Side-chain swaps in a minibinder against a VapC family toxin

The target, a bacterial VapC family toxin from a type II toxin-antitoxin system: MSLLLDTHAFAWFFLGTGLPRSVRELIEDYEAEIFVSAISAYEIALKYRLGLWPDAGPLVAEFDILTEQAHFQTLDVCAHHAIRAGLLATVHRDPFDRIIVAQAGAERLRIVSKDRQLGALGAEVVWV

The starting design, a 63-residue minibinder: SVRTYLIMQESIAKLHIKRSVQRLAKRYGIPEEEADEIHSRLTKAAEAFFARLMEEEARREAQ

Computed backbone of the complex, before any changes:
């Protein structure tokens, strides 16, 4: 199964908290193909810089190394992802969520997220 | 912090334990129940190892 982690699911996996056991088991499955967006790297770094996520410093410093060690694939944000995100029919949604949903649609991925409201943007959301 | 680093390394170690056990069990036809038991034992050993490292780091910080 091909899964795109939202920013919080990515961070919680490495920080060892916040994921239900069943969600962690989906990510850890031998046949799972795990993706993380480059926009999540930006979101983590921004929140760390603003003091909104002080524990995220090691995630910022080690983002590439952690994804490589876990064999997760990083998705670049291409222009067509950004255009797709801008054209999503709903309004007043977080730009990070819009990018992640647009990438999931374009790349045919399910999103691992606690936020079931991403489904309103057209995403298939996995959280058990 | 060094503690956060150890937590993240533990998460990665446990991921690789699970995937390696699954991959080898499939390759060698090991029954799922036996593979799950091996996975549980290895995971507990890794948790104990990282708990020891975090305790050692806490002592160093107290100095």
């Amino acid at each position: 199964m091909s899964l795109l982690l939202d920013t919080h699911a990515f961070a919680w996996f490495f920080l060892g908290t916040g994921l239900p056991r069943s969600v962690r088991e989906l990510i850890e499955d031998y046949e799972a193909e795990i993706f993380v967006s480059a926009i999540s790297a930006y979101e983590i770094a921004l929140k760390y810089r603003l003091g909104l996520w002080p524990d995220a410093g090691p995630l910022v410093a080690e983002f590439d190394i952690l994804t490589e060690q876990a064999h997760f694939q990083t998705l670049d944000v291409c222009a067509h992802h950004a255009i797709r995100a801008g054209l999503l029919a709903t309004v007043h949604r977080d730009p990070f969520d819009r990018i992640i949903v647009a990438q999931a649609g374009a790349e045919r991925l399910r999103i691992v997220s606690k936020d079931r409201q991403l489904g309103a943007l057209g995403a298939e959301v996995v959280w058990v | 912090s060094v503690r956060t680093y150890l937590i993240m390394q533990e998460s990665i170690a446990k991921l690789h334990i699970k995937r390696s056990v699954q991959r080898l069990a499939k390759r060698y036809g090991i029954p799922e129940e036996e593979a799950d038991e091996i996975h549980s034992r290895l995971t507990k050993a890794a948790e104990a190892f990282f708990a020891r490292l975090m305790e050692e780091e806490a002592r160093r910080e107290a100095q």

The binder laid its first helix across a largely helical face of the toxin. The early turns met a nonpolar patch formed by the target's Phe14, Leu15, Pro58 and Leu66, the middle passed Phe13, Gln69 and Ala70, and the later turns reached Glu28 and the loop carrying Tyr30. All structures and binding effects described here were computed, not measured. Each candidate was made from the best design so far, called the parent, and compared with it. Swaps always refer to binder positions.

The first candidate, L15N, gave a large predicted loss. The binder's Leu15 had rested mid-helix against the target's Phe13, Glu28 and Ala70, and with asparagine no reliable complex could be modelled. A shorter, polar side chain probably could not replace leucine against these largely nonpolar neighbours.

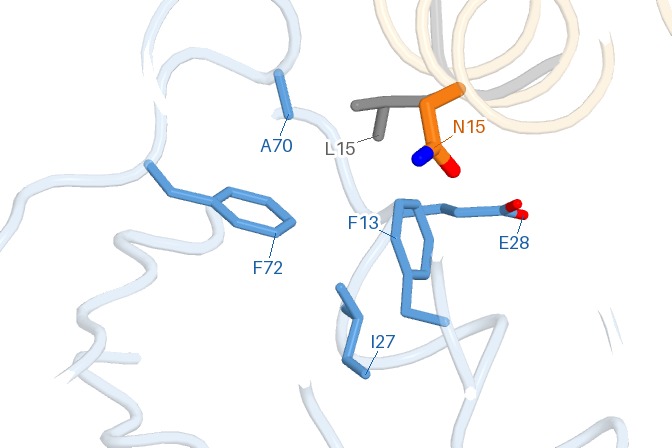
L15N laid onto the parent's pose near target Phe13, Glu28 and Ala70, with the old side chain gray, the new one orange and target residues blue. The close-ups each come from a single predicted structure, whose polar contacts are dashed; only those that persist from model to model count as bonds in the text.

With M8Y/S11A, computed binding went down sharply. Tyr8 kept most of methionine's nonpolar contacts and hydrogen-bonded to the backbone of target Leu59, but lost touch with target Leu15. Ala11 lay against the target's Phe13 and Phe14 without serine's hydrogen bonds to their backbone. Either the bulky ring or the missing hydroxyl could have been responsible.

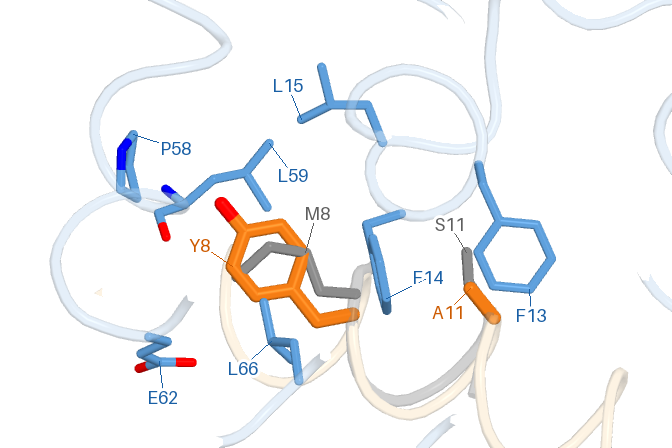
M8Y/S11A beside target Phe13, Phe14, Leu15 and Leu59.

R19N was predicted to impair binding severely. The binder's Arg19 had hydrogen-bonded to the backbone of target Ile27, Glu28 and Asp29 while leaning on Tyr30. The candidate's placement was uncertain, plausibly because asparagine lacks the reach and the guanidinium group that served this stretch of backbone.

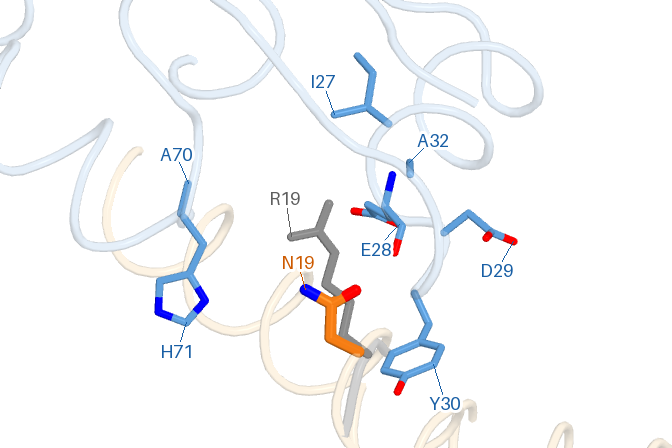
R19N laid onto the parent's pose near target Ile27, Glu28, Asp29 and Tyr30.

Q9M/L15K/Q22L/R23N produced a large predicted loss, and no dependable binding mode emerged. The swaps removed the side chains that had hydrogen-bonded to target Gln69 (from Gln9) and touched Tyr30 (Gln22 and Arg23), and put a charge at the formerly nonpolar position 15. Their separate effects could not be told apart.

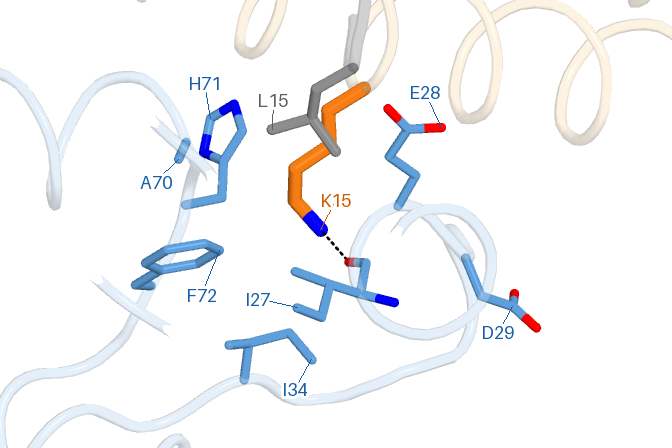
L15K near target Ile27, Glu28, Ala70 and Phe72.

T4I brought a predicted gain. Near the start of the helix, Thr4 had touched the target's Pro58, and isoleucine kept that contact while also reaching Asp55. The binder's Ser11 additionally settled against target Phe13. A larger nonpolar side chain probably covered this edge of the site better, and the candidate became the parent.

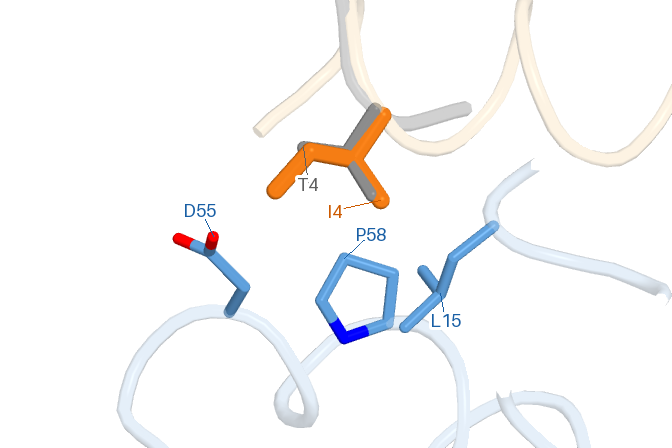
T4I beside target Asp55 and Pro58.

Computed binding fell steeply with H16D/Q22D. The binder's His16 had hydrogen-bonded to the backbone of target Gln69 and lain against Ala70 and His71, while Gln22 had bonded to the backbone of Tyr30. The candidate had no well-defined position on the toxin. Aspartate cannot normally donate such hydrogen bonds, and the target's acidic Glu28 and Asp29 may have repelled the added charge.

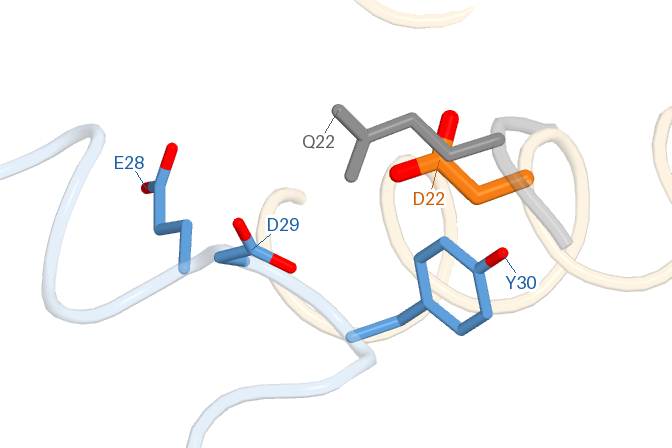
Q22D near target Glu28, Asp29 and Tyr30.

S11Q left computed binding essentially unchanged. Glutamine gave up serine's hydrogen bonds to the backbone of target Phe13 and Phe14, but stayed against both residues, reached Gly16 and hydrogen-bonded to Arg24. The binder's Met8 meanwhile lost contact with target Leu15. The exchanges seem to have cancelled out, and the parent was retained.

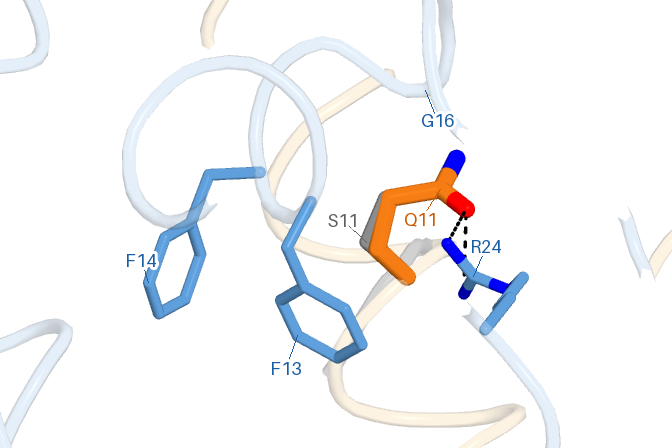
S11Q among target Phe13, Phe14, Gly16 and Arg24.

For M8A, the prediction showed no real change. Alanine kept the target's Phe14 and Leu66, lost Leu15, Pro58 and Leu59, and formed a backbone-to-backbone hydrogen bond with Phe14. The binder's Ile12 and Leu15 gained contacts with target Ala70 and Phe72, respectively. A closer seating of the helix may have made up for the missing bulk, but the swap was not kept at this point.

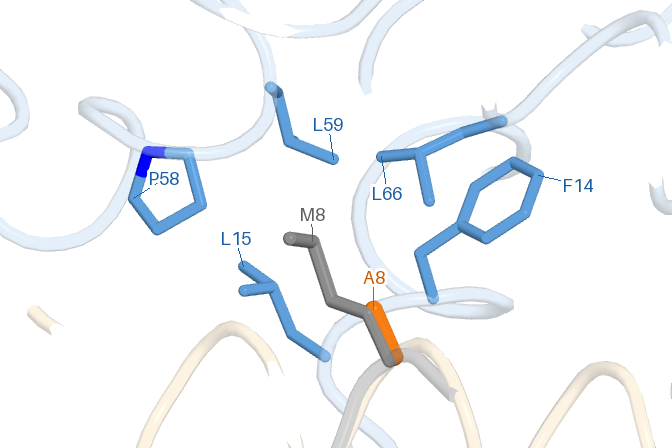
M8A beside target Phe14, Leu15, Pro58, Leu59 and Leu66.

K18Q led to a large predicted loss. Glutamine touched the target's Glu28 just as lysine had. Elsewhere, binder Arg19 gained a hydrogen bond to the backbone of target Ala70, while binder Gln9, Ser11 and His16 lost interactions with target Gln69, Phe13 and Ala70, respectively. The helix may have shifted, but these contacts did not clearly explain so large an effect.

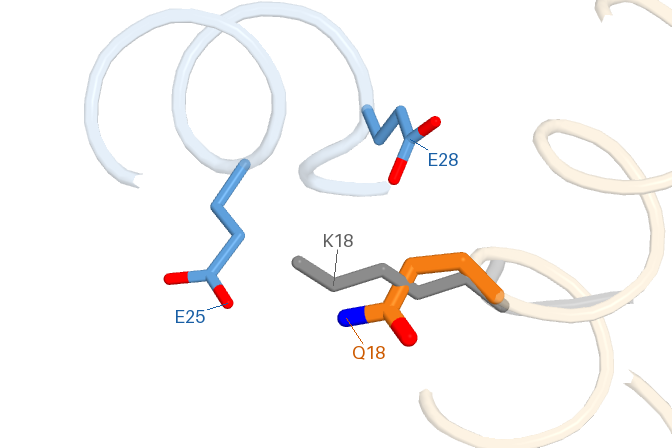
K18Q near target Glu25 and Glu28.

F49H was predicted to be about neutral. Position 49 lay in the binder's second helix, where neither side chain made lasting contact with the toxin, which probably explains the indifference. Binder Ser11 lost its packing against target Phe13, and the parent stayed as it was.

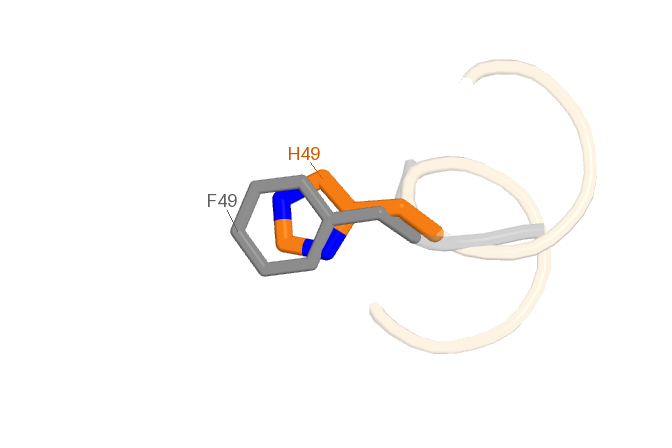
F49H, with no target residue close enough to be drawn.

Under M8N/H16F, computed binding dropped a long way and the complex could not be modelled with confidence. Asparagine put a polar group into the nonpolar patch around target Phe14 and Leu66, and phenylalanine could not supply histidine's hydrogen bond to the backbone of target Gln69. Either could have done the damage.

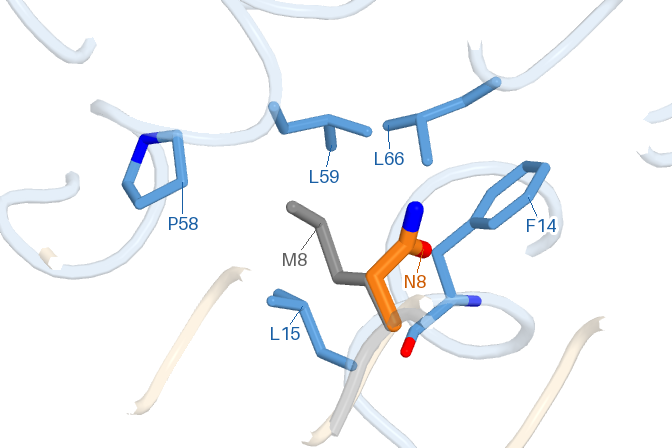
M8N laid onto the parent's pose near target Phe14, Pro58, Leu59 and Leu66.

S1D/Q9P/I12F/R19P was predicted to weaken binding greatly, leaving no trustworthy pose. Ser1 had only grazed target Pro58, but binder Gln9 and Arg19 had supplied hydrogen bonds, and Ile12 had nestled among the target's Phe14, Leu66 and Gln69. Proline lacks the backbone NH that a helix relies on, so the prolines were likely culprits, though no swap was isolated.

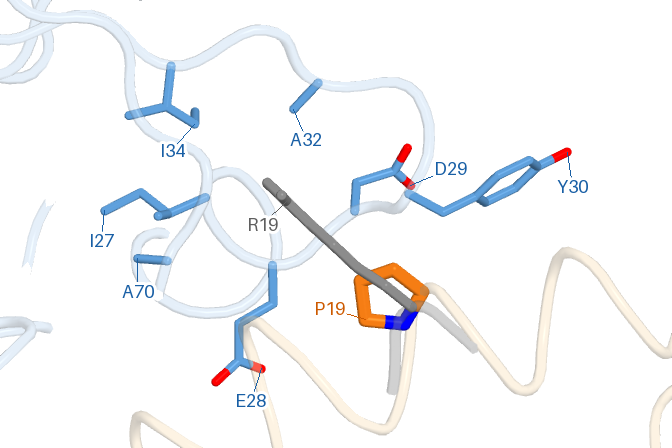
R19P laid onto the parent's pose near target Ile27, Glu28, Asp29 and Tyr30.

With M8A/K18A, computed binding went up. Ala8 again made the backbone hydrogen bond with target Phe14, and Ala18 still touched Glu28. The binder's Tyr5, Ile12 and Leu15 picked up target Glu62, Ala70 and Ile27, respectively, although Ser11 and Arg19 lost their bonds to the backbone of target Phe14 and Glu28. Since M8A alone had been neutral in the same parent, K18A appeared to make the difference, by itself or together with M8A. Smaller side chains may have let the helix settle closer. This candidate became the parent.

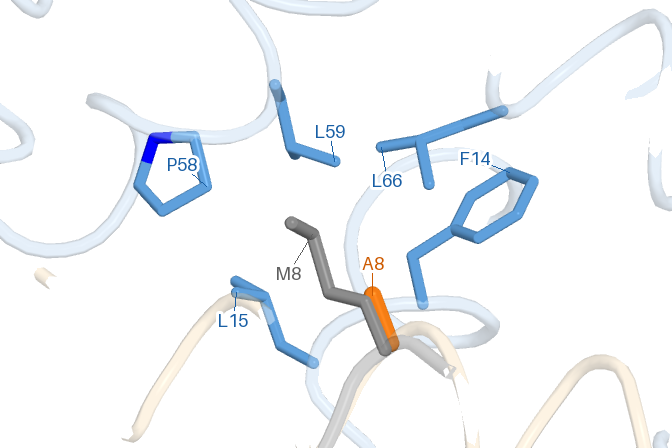
M8A near target Phe14, Leu15, Pro58 and Leu66.

S1G/A18Q caused a large predicted loss, with no settled placement of the binder. Ser1 had scarcely met the target, whereas Ala18 had sat against target Glu28. Glutamine at position 18 had already fared badly on its own, making it the likelier cause, although glycine could have contributed.

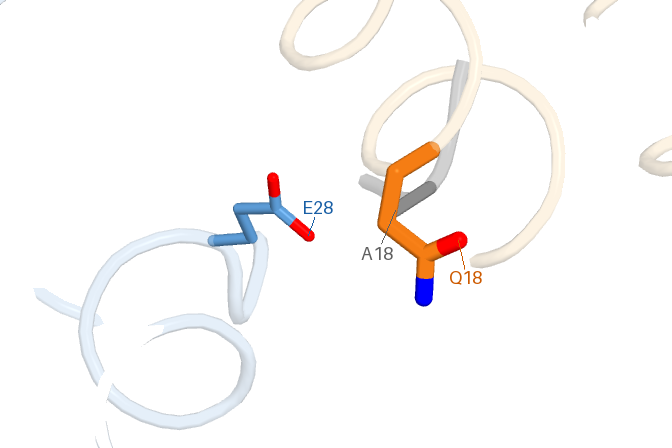
A18Q beside target Glu28.

Y5M/S11Q/Q22H/D36R was predicted to improve binding. Tyr5 had touched only the target's Glu62, while the flexible, nonpolar methionine also reached Pro58 and Leu66. Gln11 traded serine's bond to the backbone of target Phe13 for hydrogen bonds with Arg24, and lay against Phe13, Phe14 and Gly16. His22 stayed on target Tyr30 without glutamine's hydrogen bonds, and binder Arg19 lost its bond to the backbone of target Asp29. Position 36, in the second helix, stayed clear of the toxin. Wider nonpolar coverage may have helped, but no single swap could be credited, and S11Q alone had been neutral in an earlier parent. The whole set was carried forward.

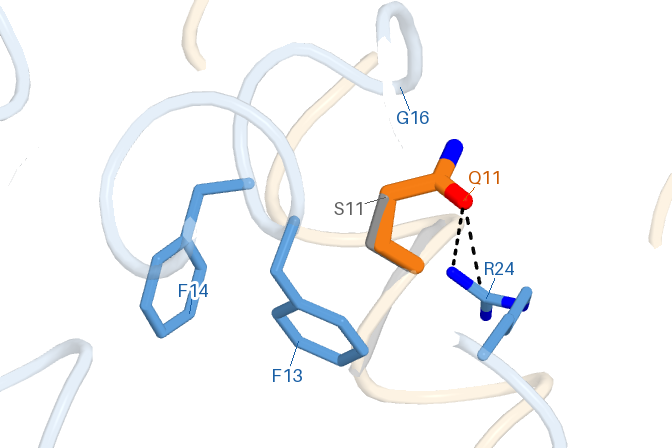
S11Q beside target Phe13, Phe14, Gly16 and Arg24.

R19Y sent computed binding far down. In this parent, Arg19 had hydrogen-bonded to the backbone of target Ile27 and lain along Glu28 and Tyr30. The tyrosine candidate could not be placed reliably. Together with the asparagine result, this suggested that size or polarity alone could not replace arginine's long, positively charged hydrogen-bond donor.

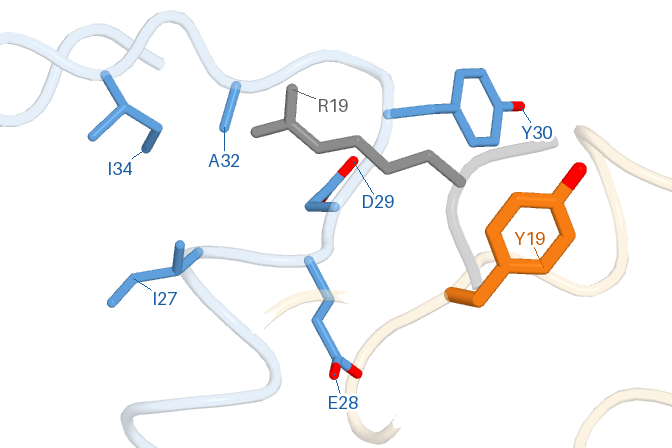
R19Y laid onto the parent's pose near target Ile27, Glu28 and Tyr30.

L15M made little difference to computed binding. Methionine retained leucine's contacts with the target's Phe13, Glu28, Ala70 and Phe72 but not Ile27, and binder Ile12 lost touch with target Leu66. Unlike asparagine, a nonpolar side chain of similar size seemed to fill this pocket adequately. The parent kept its leucine.

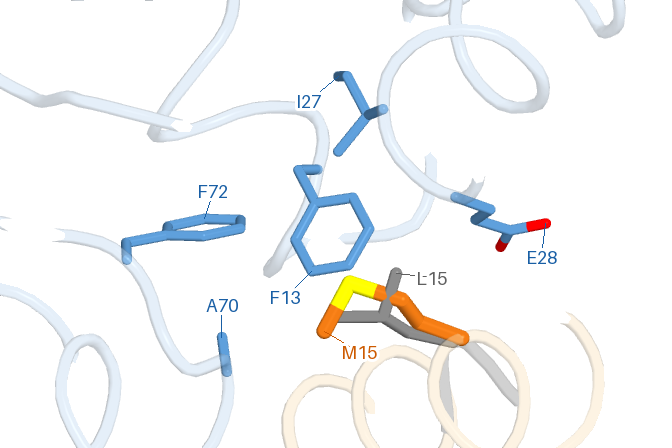
L15M among target Phe13, Ile27, Glu28, Ala70 and Phe72.

A large predicted loss followed I7P. The binder's Ile7 had rested against the target's Leu15, and the proline candidate found no convincing pose. Proline probably both weakened that nonpolar contact and distorted the helix right beside the backbone hydrogen bond made by binder Ala8.

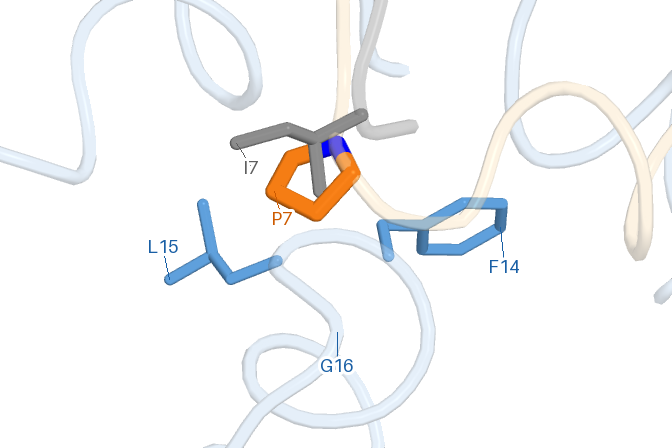
I7P near target Phe14, Leu15 and Gly16.

Q11D was predicted to impair binding heavily, and its complex was too uncertain to read. Gln11 had lain along the target's Phe13, Phe14 and Gly16 and bonded to Arg24. Although aspartate might seem a natural partner for arginine, it is shorter than glutamine and may have buried its charge against the phenylalanines, where neutral serine and glutamine had both been accommodated.

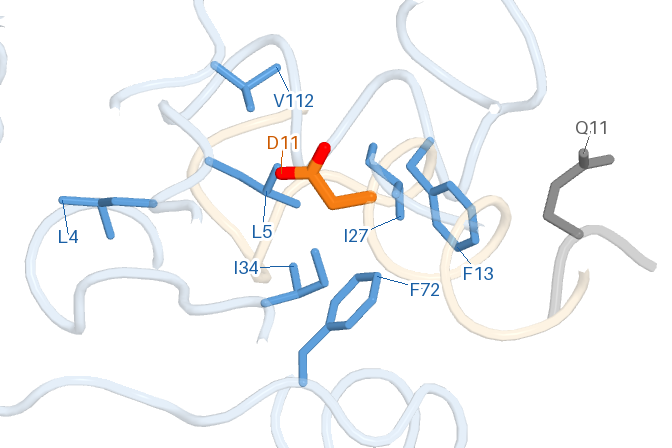
Q11D laid onto the parent's pose near target Phe13, Ile27 and Phe72.

The best design overall carried T4I/Y5M/M8A/S11Q/K18A/Q22H/D36R. It showed a large predicted gain over the starting design, with a confidently modelled interface.

Its sequence: SVRIMLIAQEQIAKLHIARSVHRLAKRYGIPEEEAREIHSRLTKAAEAFFARLMEEEARREAQ

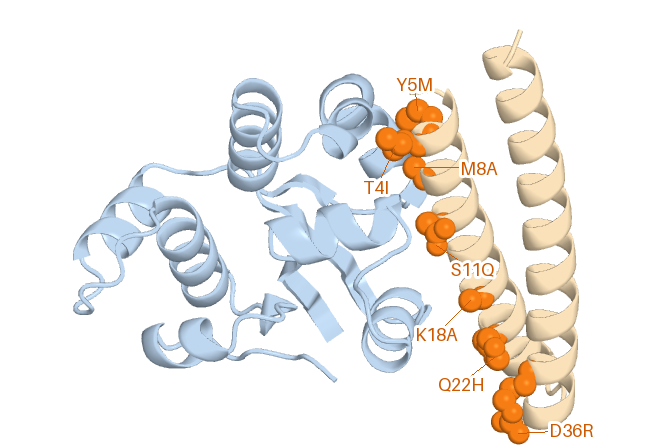
The whole final complex, with the target pale blue, the binder pale orange and the side chains that differ from the start as orange spheres.

For this target, the predictions favored an unbroken helix with a mostly nonpolar face. Isoleucine at binder position 4 covered target Pro58, joined by methionine at 5 in an improved combination, while Ile7 and Ile12 met target Leu15 and the Phe14 and Leu66 patch. Binder position 15 called for a medium-sized nonpolar residue, leucine or methionine, against target Phe13, Ala70 and Phe72. Alanine was favored at 8 and 18 as a pair.

Among the binder's polar positions, the predictions most clearly favored arginine at 19, directed at the target backbone around Ile27. Position 11 accepted neutral serine or glutamine. Gln9 and His16 hydrogen-bonded to target Gln69, and His22 and Arg23 lay against Tyr30, though these positions were only changed alongside others.

The predictions argued against proline in the binding helix, aspartate at 11, asparagine at 15, glutamine at 18, and asparagine or tyrosine at 19. Tyrosine or asparagine at 8, lysine at 15, aspartate or phenylalanine at 16, and aspartate or leucine at 22 appeared only in combinations with large predicted losses, so the case against them was less certain.